Side-chain changes in a minibinder against a ketosteroid isomerase-like protein

Target, a ketosteroid isomerase-like protein from Actinomycetota: MASMNDNIKTVEAIYDAFGRADVGFIVDQLTDDVDWSSVSELPIAPWHGARHGTAEVQTFFQQLAETITVTEFTPLSFASNDTDVMTIVRFSSTSIRTGKSGTMELHHWWRFRDGKVYHYRGTEDTALAAQLLTD

Starting minibinder, 63 residues: SPSGLHQLRILISIVELRIKELKKAGGDTDPKLKKEIAELKKKLKRLQKQLAADEAAEAAAAQ

Computed backbone of the complex, before any changes:
Amino acid sequence: MASMNDNIKTVEAIYDAFGRADVGFIVDQLTDDVDWSSVSELPIAPWHGARHGTAEVQTFFQQLAETITVTEFTPLSFASNDTDVMTIVRFSSTSIRTGKSGTMELHHWWRFRDGKVYHYRGTEDTALAAQLLTD
Amino acid sequence: SPSGLHQLRILISIVELRIKELKKAGGDTDPKLKKEIAELKKKLKRLQKQLAADEAAEAAAAQ
Repeated sequence: MASMNDNIKTVEAIYDAFGRADVGFIVDQLTDDVDWSSVSELPIAPWHGARHGTAEVQTFFQQLAETITVTEFTPLSFASNDTDVMTIVRFSSTSIRTGKSGTMELHHWWRFRDGKVYHYRGTEDTALAAQLLTD
Repeated sequence: SPSGLHQLRILISIVELRIKELKKAGGDTDPKLKKEIAELKKKLKRLQKQLAADEAAEAAAAQ
């Protein structure tokens, strides 16, 4: 049985892999049927919305990389219970198309089954995202 | 780290992962998958060349 400490270490490793652009490592930490969503009720950014399974999760990273440049990604706080890791991340980006930049705090909810992520929810300042992505 | 380099590295990683997945799906024996792998390898080379060029440009600017 994975401990709360083990799940935090997995999320830390996922964030380290994002920093080095290792999408294969990130995908390896997910279940084949992972339920992954960057939450937005409106179609504000291409990376928003629900994705099911690792092939669709790859499109999240692709659309993010094609839309914005990441200028800061700093995990600030971690909390966990037996099955979940909750994080706050400072995230700065610049829109490739508009050139606008901004900083927000992301909230991530990682849910684990047998040491792998089966459910992910990310929430963000979608008003700032809209401002960055529009002229 | 430079923002443009990270984006190129993400895209390269995705292409590498897709090639790996196609090889697992029988891409070394299926002509259609072999062709798709060959096209992805061409894309990979172009992205890697662009990354190397951008790395060199950043190194020159830092001097």

The site on the target was a nonpolar patch of Phe18, Ala21, Val23, Phe61 and Ala65, bordered by polar residues including Gln58, Gln62 and Thr69. Nothing was assayed; all structures and effects on binding were predicted by a model.

The binder met this site with its first helix. Its Ile10 lay across the patch, with Leu11, Ile14 and Leu17 extending the nonpolar face and Gln7 resting on target Ala65 and Thr69. Binder His6 and Ser13 hydrogen-bonded to the backbone of target Phe18 and Val23, respectively, and binder Glu21 to target Gln58. Each round changed the parent sequence, meaning the best binder up to that point.

In round 1, under Leu11Phe+Ser13Pro+Ile14Met, predicted affinity went down sharply. In the parent sequence, Leu11 and Ile14 together covered target Val23, Phe61, Gln62 and Ala65, while Ser13 bonded to the target backbone. The variant could not be placed reliably. Proline removes the serine hydroxyl and disrupts helices, making it a plausible cause, although the other changes may have contributed.

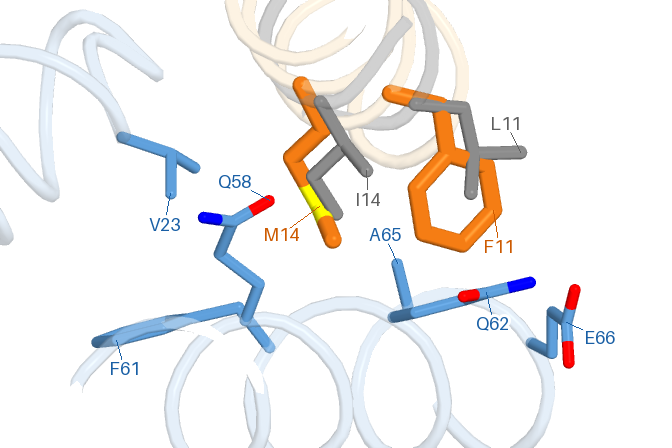
Leu11Phe and Ile14Met laid onto the parent pose near target Val23, Phe61, Gln62 and Ala65, with old side chains gray, new ones orange and target residues blue. Only one of the repeated predictions is pictured each time, with dashes for its possible hydrogen bonds; the text counts only contacts that most of the models share.

In round 2, computed affinity after Ile10Trp+Leu17Gln was greatly reduced. Trp10 touched the same target residues as isoleucine had, but binder His6 lost its hydrogen bond and its packing on target Phe18 and Ala21. Gln17 gave up target Gly24 and Val27, kept Gln58 and picked up Val23. The bulky indole may have pushed His6 away from the surface.

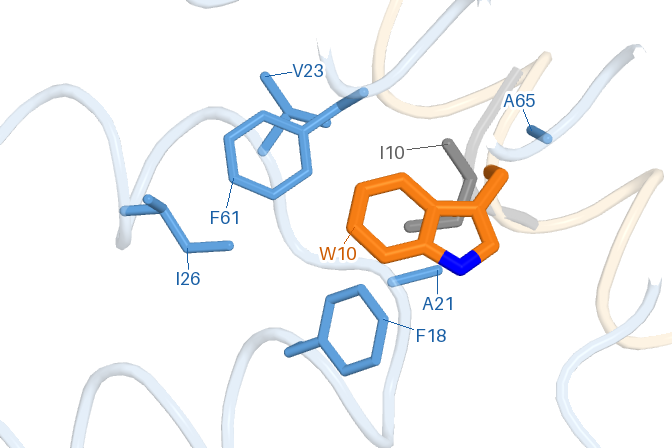
Ile10Trp among target Phe18, Ala21, Val23, Phe61 and Ala65.

With the Ser3Leu+Ile10Ser variant of round 3, the modelled interaction was disfavoured. Ser10 lost target Phe18 and Phe61 and only grazed the rest of the patch, as might be expected of a small polar group replacing a hydrocarbon. Binder position 3 exchanged a faint contact with target Thr69 for equally faint ones with Ala65 and Ile96, and binder Leu17 left target Gly24.

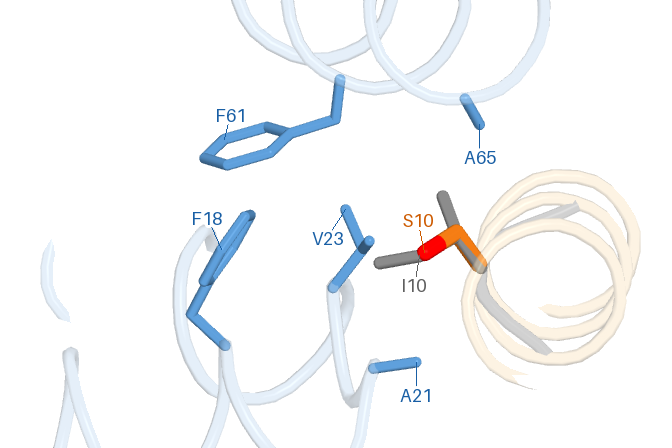
Ile10Ser facing target Phe18, Ala21, Val23, Phe61 and Ala65.

Following His6Phe+Ile14His in round 4, predicted affinity decreased steeply relative to the parent sequence. No dependable pose emerged, so any explanation rested on the old contacts. Phenylalanine cannot make the side-chain hydrogen bond that histidine offered target Phe18, and His14 put a polar ring where isoleucine had met target Val23 and Phe61.

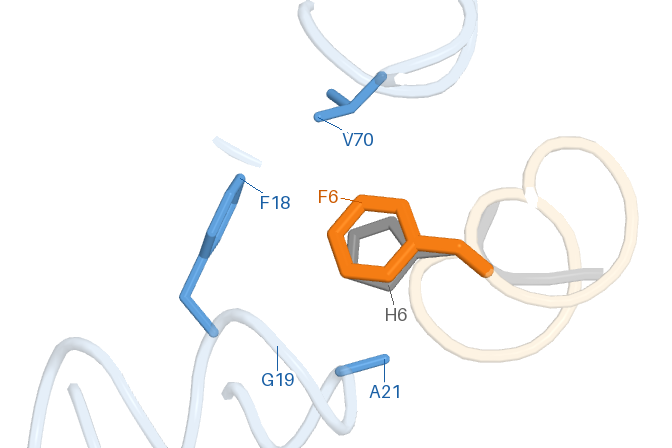
His6Phe beside target Phe18, Gly19, Ala21 and Val70.

Given Ile10Tyr+Glu21Ile in round 5, affinity was expected to fall a long way. The model found no convincing placement for the binder. Tyrosine may have been too large and polar for the patch that Ile10 occupied, and isoleucine at binder position 21 had no side-chain group to bond with target Gln58.

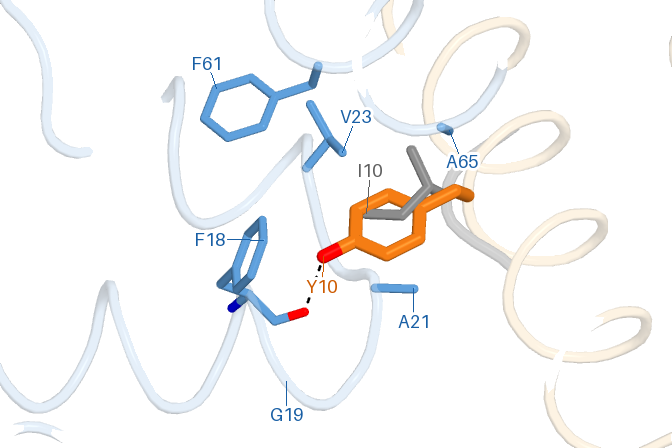
Ile10Tyr with target Phe18, Ala21, Val23, Phe61 and Ala65.

The round 6 variant, Ile10Val+Leu11Ala, behaved in the model as a weaker binder. Valine, just one carbon shorter, kept target Ala21 and Ala65 but no longer reached Phe18, Val23 or Phe61. Ala11 lost the leucine contacts with target Gln62 and Ala65, and binder His6 came away from target Phe18. New contacts, including a bond from binder Ser13 to the backbone of target Gly24, apparently did not make up for the thinner nonpolar face.

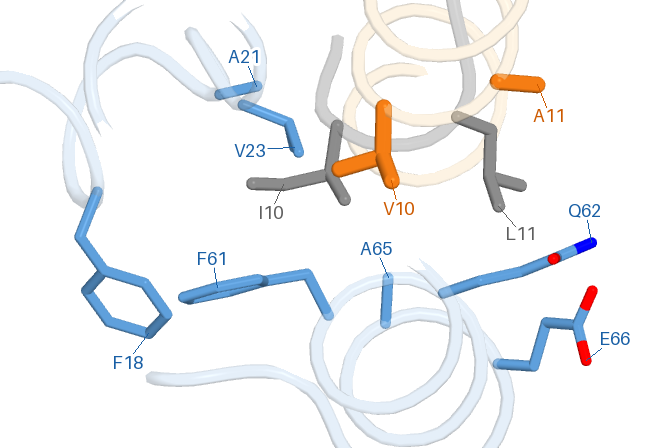
Ile10Val and Leu11Ala opposite target Phe18, Ala21, Val23, Phe61, Gln62 and Ala65.

Under His6Tyr+Glu21Thr in round 7, computed affinity went down. Tyr6 kept a hydrogen bond to the backbone of target Phe18, but Thr21 lost the bond to target Gln58, probably for lack of reach. Binder Gln7, Ile10 and Leu11 also lost their packing on target Thr69, Phe18 and Ala65, respectively, while binder Ser13 gained a bond to target Gly24. This suggested that the helix had shifted.

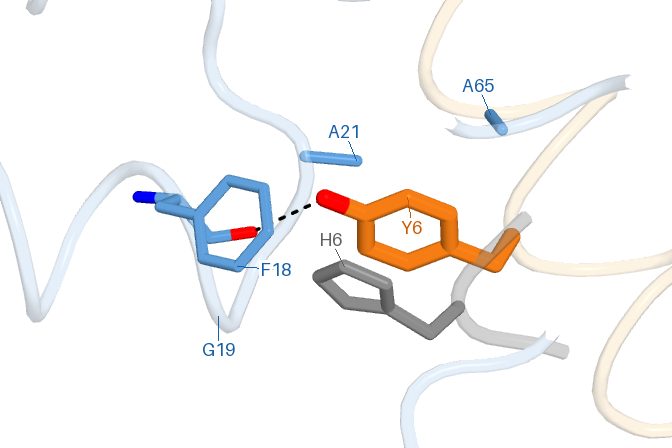
His6Tyr near target Phe18, Gly19, Ala21 and Ala65.

In round 8, predicted affinity after Gln7Leu+Arg9Trp+Glu21Asn was much reduced. Previously, Gln7 had rested on target Ala65 and Thr69, Arg9 had skimmed target Ala21, and Glu21 had bonded to target Gln58. The shorter asparagine may have missed that bond, but the pose was too uncertain to identify a cause.

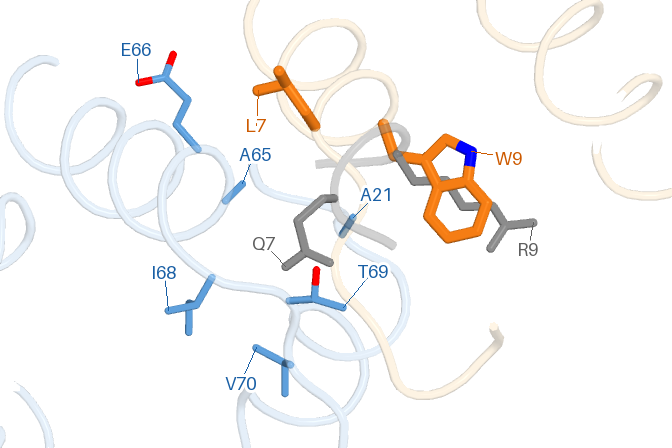
Gln7Leu and Arg9Trp with target Ala21, Ala65 and Thr69.

With Ser3Asn+Ile10Trp in round 9, the modelled interaction was strongly disfavoured. This time the tryptophan variant had no trustworthy pose. Since Ser3 had only brushed target Thr69, crowding at binder position 10 seemed the likelier explanation, consistent with round 2.

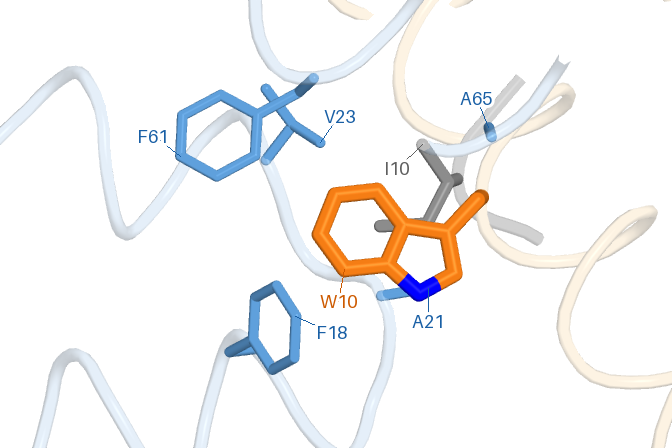
Ile10Trp set against target Phe18, Ala21, Val23, Phe61 and Ala65.

Following Ser3Asp+Ile14Arg in round 10, computed affinity dropped far below that of the parent sequence. The binding geometry was left unresolved. Ser3 had been marginal, whereas Ile14 had lain against target Val23, Phe61 and Gln62, a largely nonpolar setting where burying a charge would probably be costly.

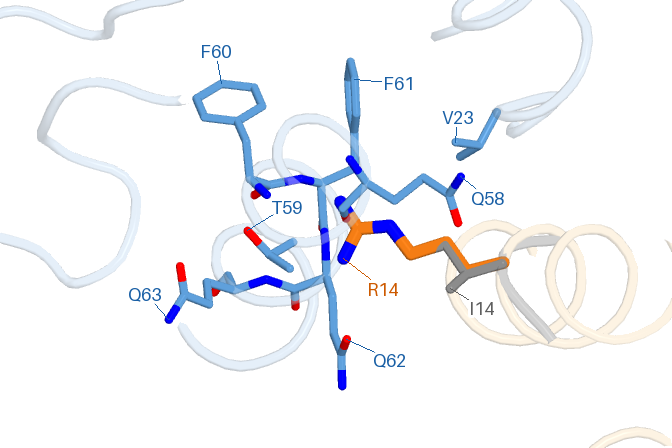
Ile14Arg laid onto the parent pose near target Val23, Gln58, Phe61 and Gln62.

Given Gln7Arg+Glu16Lys in round 11, affinity was expected to increase. Arg7 kept the contact with target Ala65, added a hydrogen bond to its backbone, and lay against target Ile96 instead of Thr69. Arginine plausibly suited this edge because its long stem can pack while its tip donates to a carbonyl. Binder position 16 had no lasting target contact before or after, though its charge reversal could also have mattered. Both changes were carried into the parent sequence.

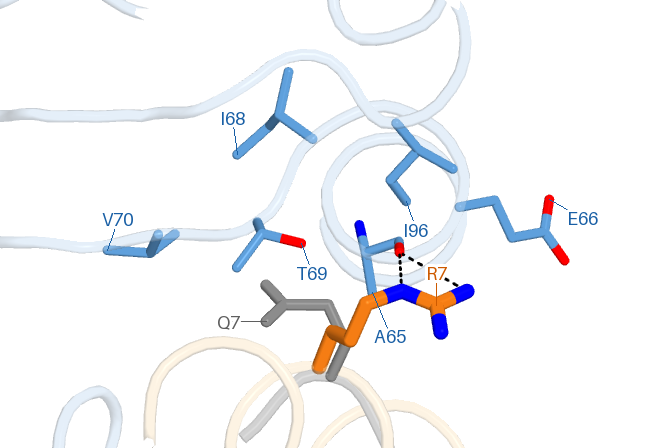
Gln7Arg alongside target Ala65, Glu66, Thr69 and Ile96.

The round 12 variant, Ile10Pro+Ser13Leu+Leu17Phe, was modelled as a severely compromised binder. It had no credible placement. In the parent sequence, Ile10 covered the patch, Ser13 bonded to the backbone of target Ala21 and Val23, and Leu17 touched target Gln58. Proline probably distorted the helix at the centre of the interface, and leucine could not replace the serine hydroxyl.

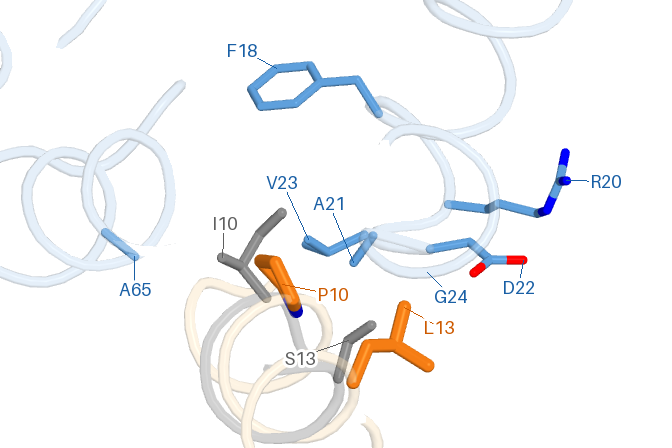
Ile10Pro and Ser13Leu laid onto the parent pose by target Phe18, Ala21, Val23 and Ala65.

Under Arg7Trp+Ile10Met in round 13, predicted affinity went down heavily. The model could not settle on a pose. Tryptophan displaced the arginine that had bonded to target Ala65, and methionine, though nonpolar, is more flexible than isoleucine and lacks its branched shape. Either loss could have been responsible.

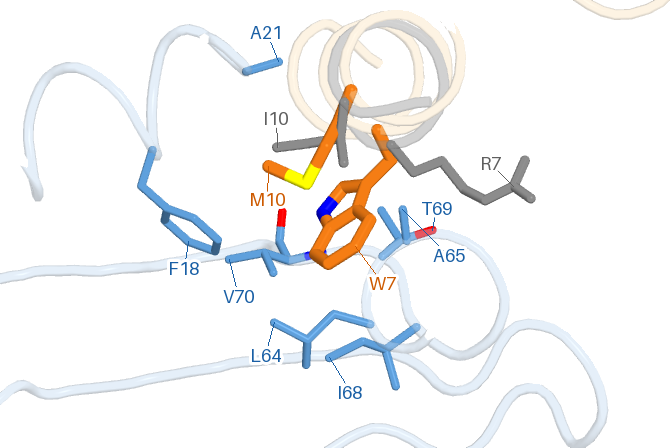
Arg7Trp and Ile10Met with target Phe18, Ala21, Ala65 and Thr69.

In round 14, computed affinity after Ser3Ala+Leu22Ala was improved. Ser3, which by then rested on target Thr69 and Thr71, became an alanine in light contact with target Thr69, Val70 and Thr71. Neither residue at binder position 22 engaged the target consistently. The new contacts arose elsewhere: binder Arg7 packed against target Thr69, and binder Arg18 hydrogen-bonded to target Gln62. The helix may have seated better, but neither change could be credited alone. Both entered the parent sequence.

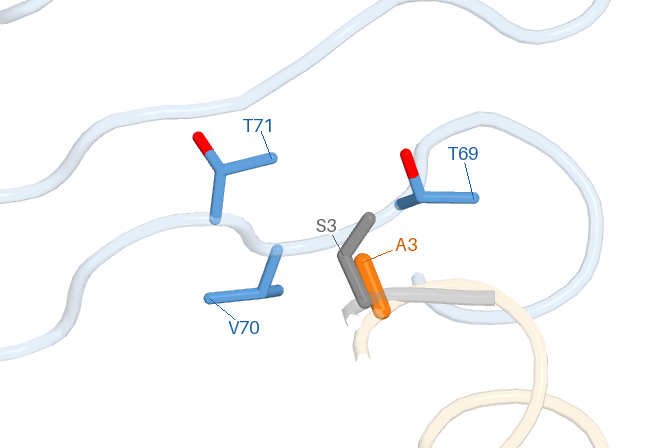
Ser3Ala next to target Thr69, Val70 and Thr71.

With His6Ile+Ile10Tyr in round 15, the predicted interaction was heavily disfavoured. As in round 5, a variant carrying Tyr10 gave no reliable pose. Isoleucine removed the histidine that had bonded to target Phe18, while tyrosine probably crowded the adjacent patch.

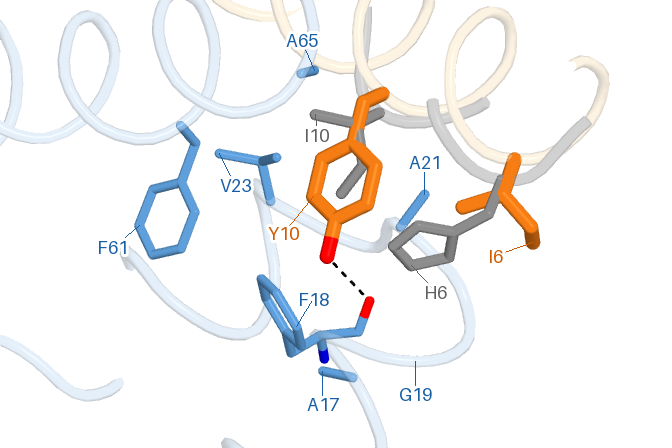
His6Ile and Ile10Tyr near target Phe18, Gly19, Ala21, Val23, Phe61 and Ala65.

Following Gly4Glu+Leu5Ile+Glu39Lys in round 16, predicted affinity increased over the parent sequence. The contacts did not explain this. Binder position 4 only grazed target Thr69 before and after, and neither position 5 nor position 39, in the second helix, held a target contact. Replacing glycine may have steadied the first helix. All three changes were kept.

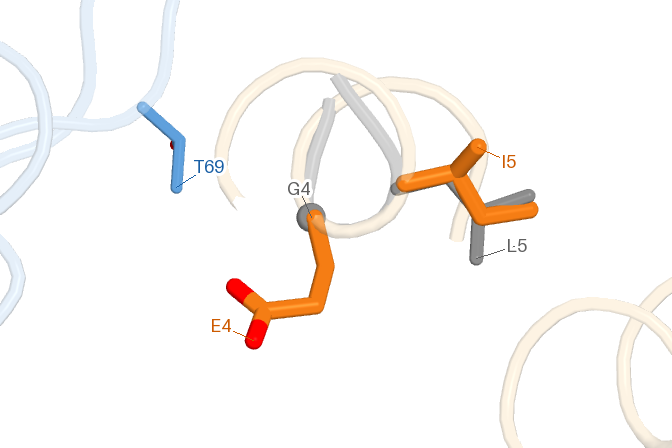
Gly4Glu and Leu5Ile with target Thr69.

Given Ala3Pro+Ile10Thr+Glu21Ile in round 17, affinity was expected to decrease greatly. Pro3 packed against target Thr71, which alanine had merely brushed, but Thr10 retained only target Ala65, losing Phe18, Ala21 and Phe61. Ile21 replaced the hydrogen bond to target Gln58 with a faint touch, and binder Leu11 left target Gln62. The losses at the centre and the rim probably acted together.

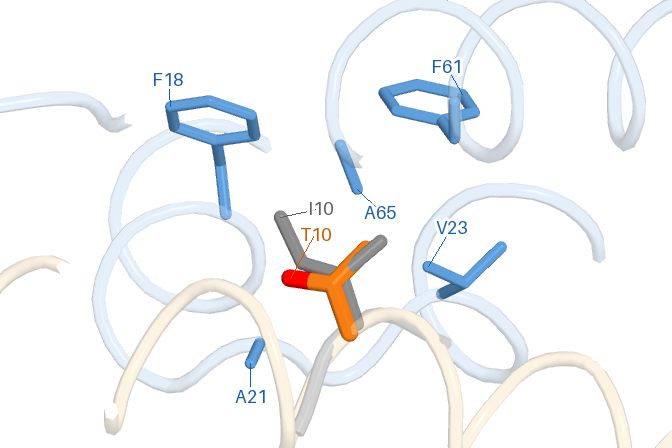
Ile10Thr facing target Phe18, Ala21, Val23, Phe61 and Ala65.

The best design overall came from round 16 and was predicted to bind far better than the start. It carried Ser3Ala+Gly4Glu+Leu5Ile+Gln7Arg+Glu16Lys+Leu22Ala+Glu39Lys.

Final sequence: SPAEIHRLRILISIVKLRIKEAKKAGGDTDPKLKKEIAKLKKKLKRLQKQLAADEAAEAAAAQ

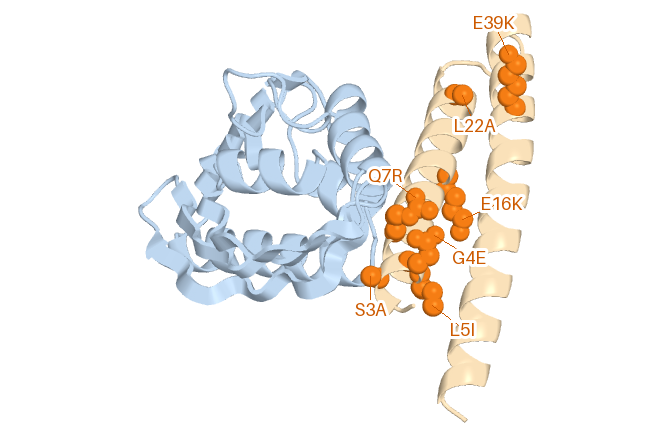
The whole final complex, with the target pale blue, the binder pale orange and side chains that differ from the start as orange spheres.

For this target, the predictions favoured a helix with an aliphatic centre and hydrogen bonds around it. The centre was binder Ile10 on target Phe18, Ala21, Phe61 and Ala65, supported by binder Ile14 on target Val23, Phe61 and Gln62, with binder Leu11 and Leu17 alongside. Every variant that replaced Ile10 fared worse, whether the substitute was smaller, larger, more polar or more flexible, although each carried other changes too.

Around that centre, the predictions favoured side chains able to bond to the target backbone: binder His6 to target Phe18, binder Arg7 to target Ala65, and binder Ser13 to target Val23. The long, charged Arg18 and Glu21 of the binder reached target Gln62 and Gln58, respectively. The predicted gains came from changes at the edge of the interface or away from it, with the centre left intact. The predictions argued against proline within the binding helix, aromatic or undersized residues at binder position 10, polar or charged residues at position 14, and removing the hydrogen-bonding groups at the rim.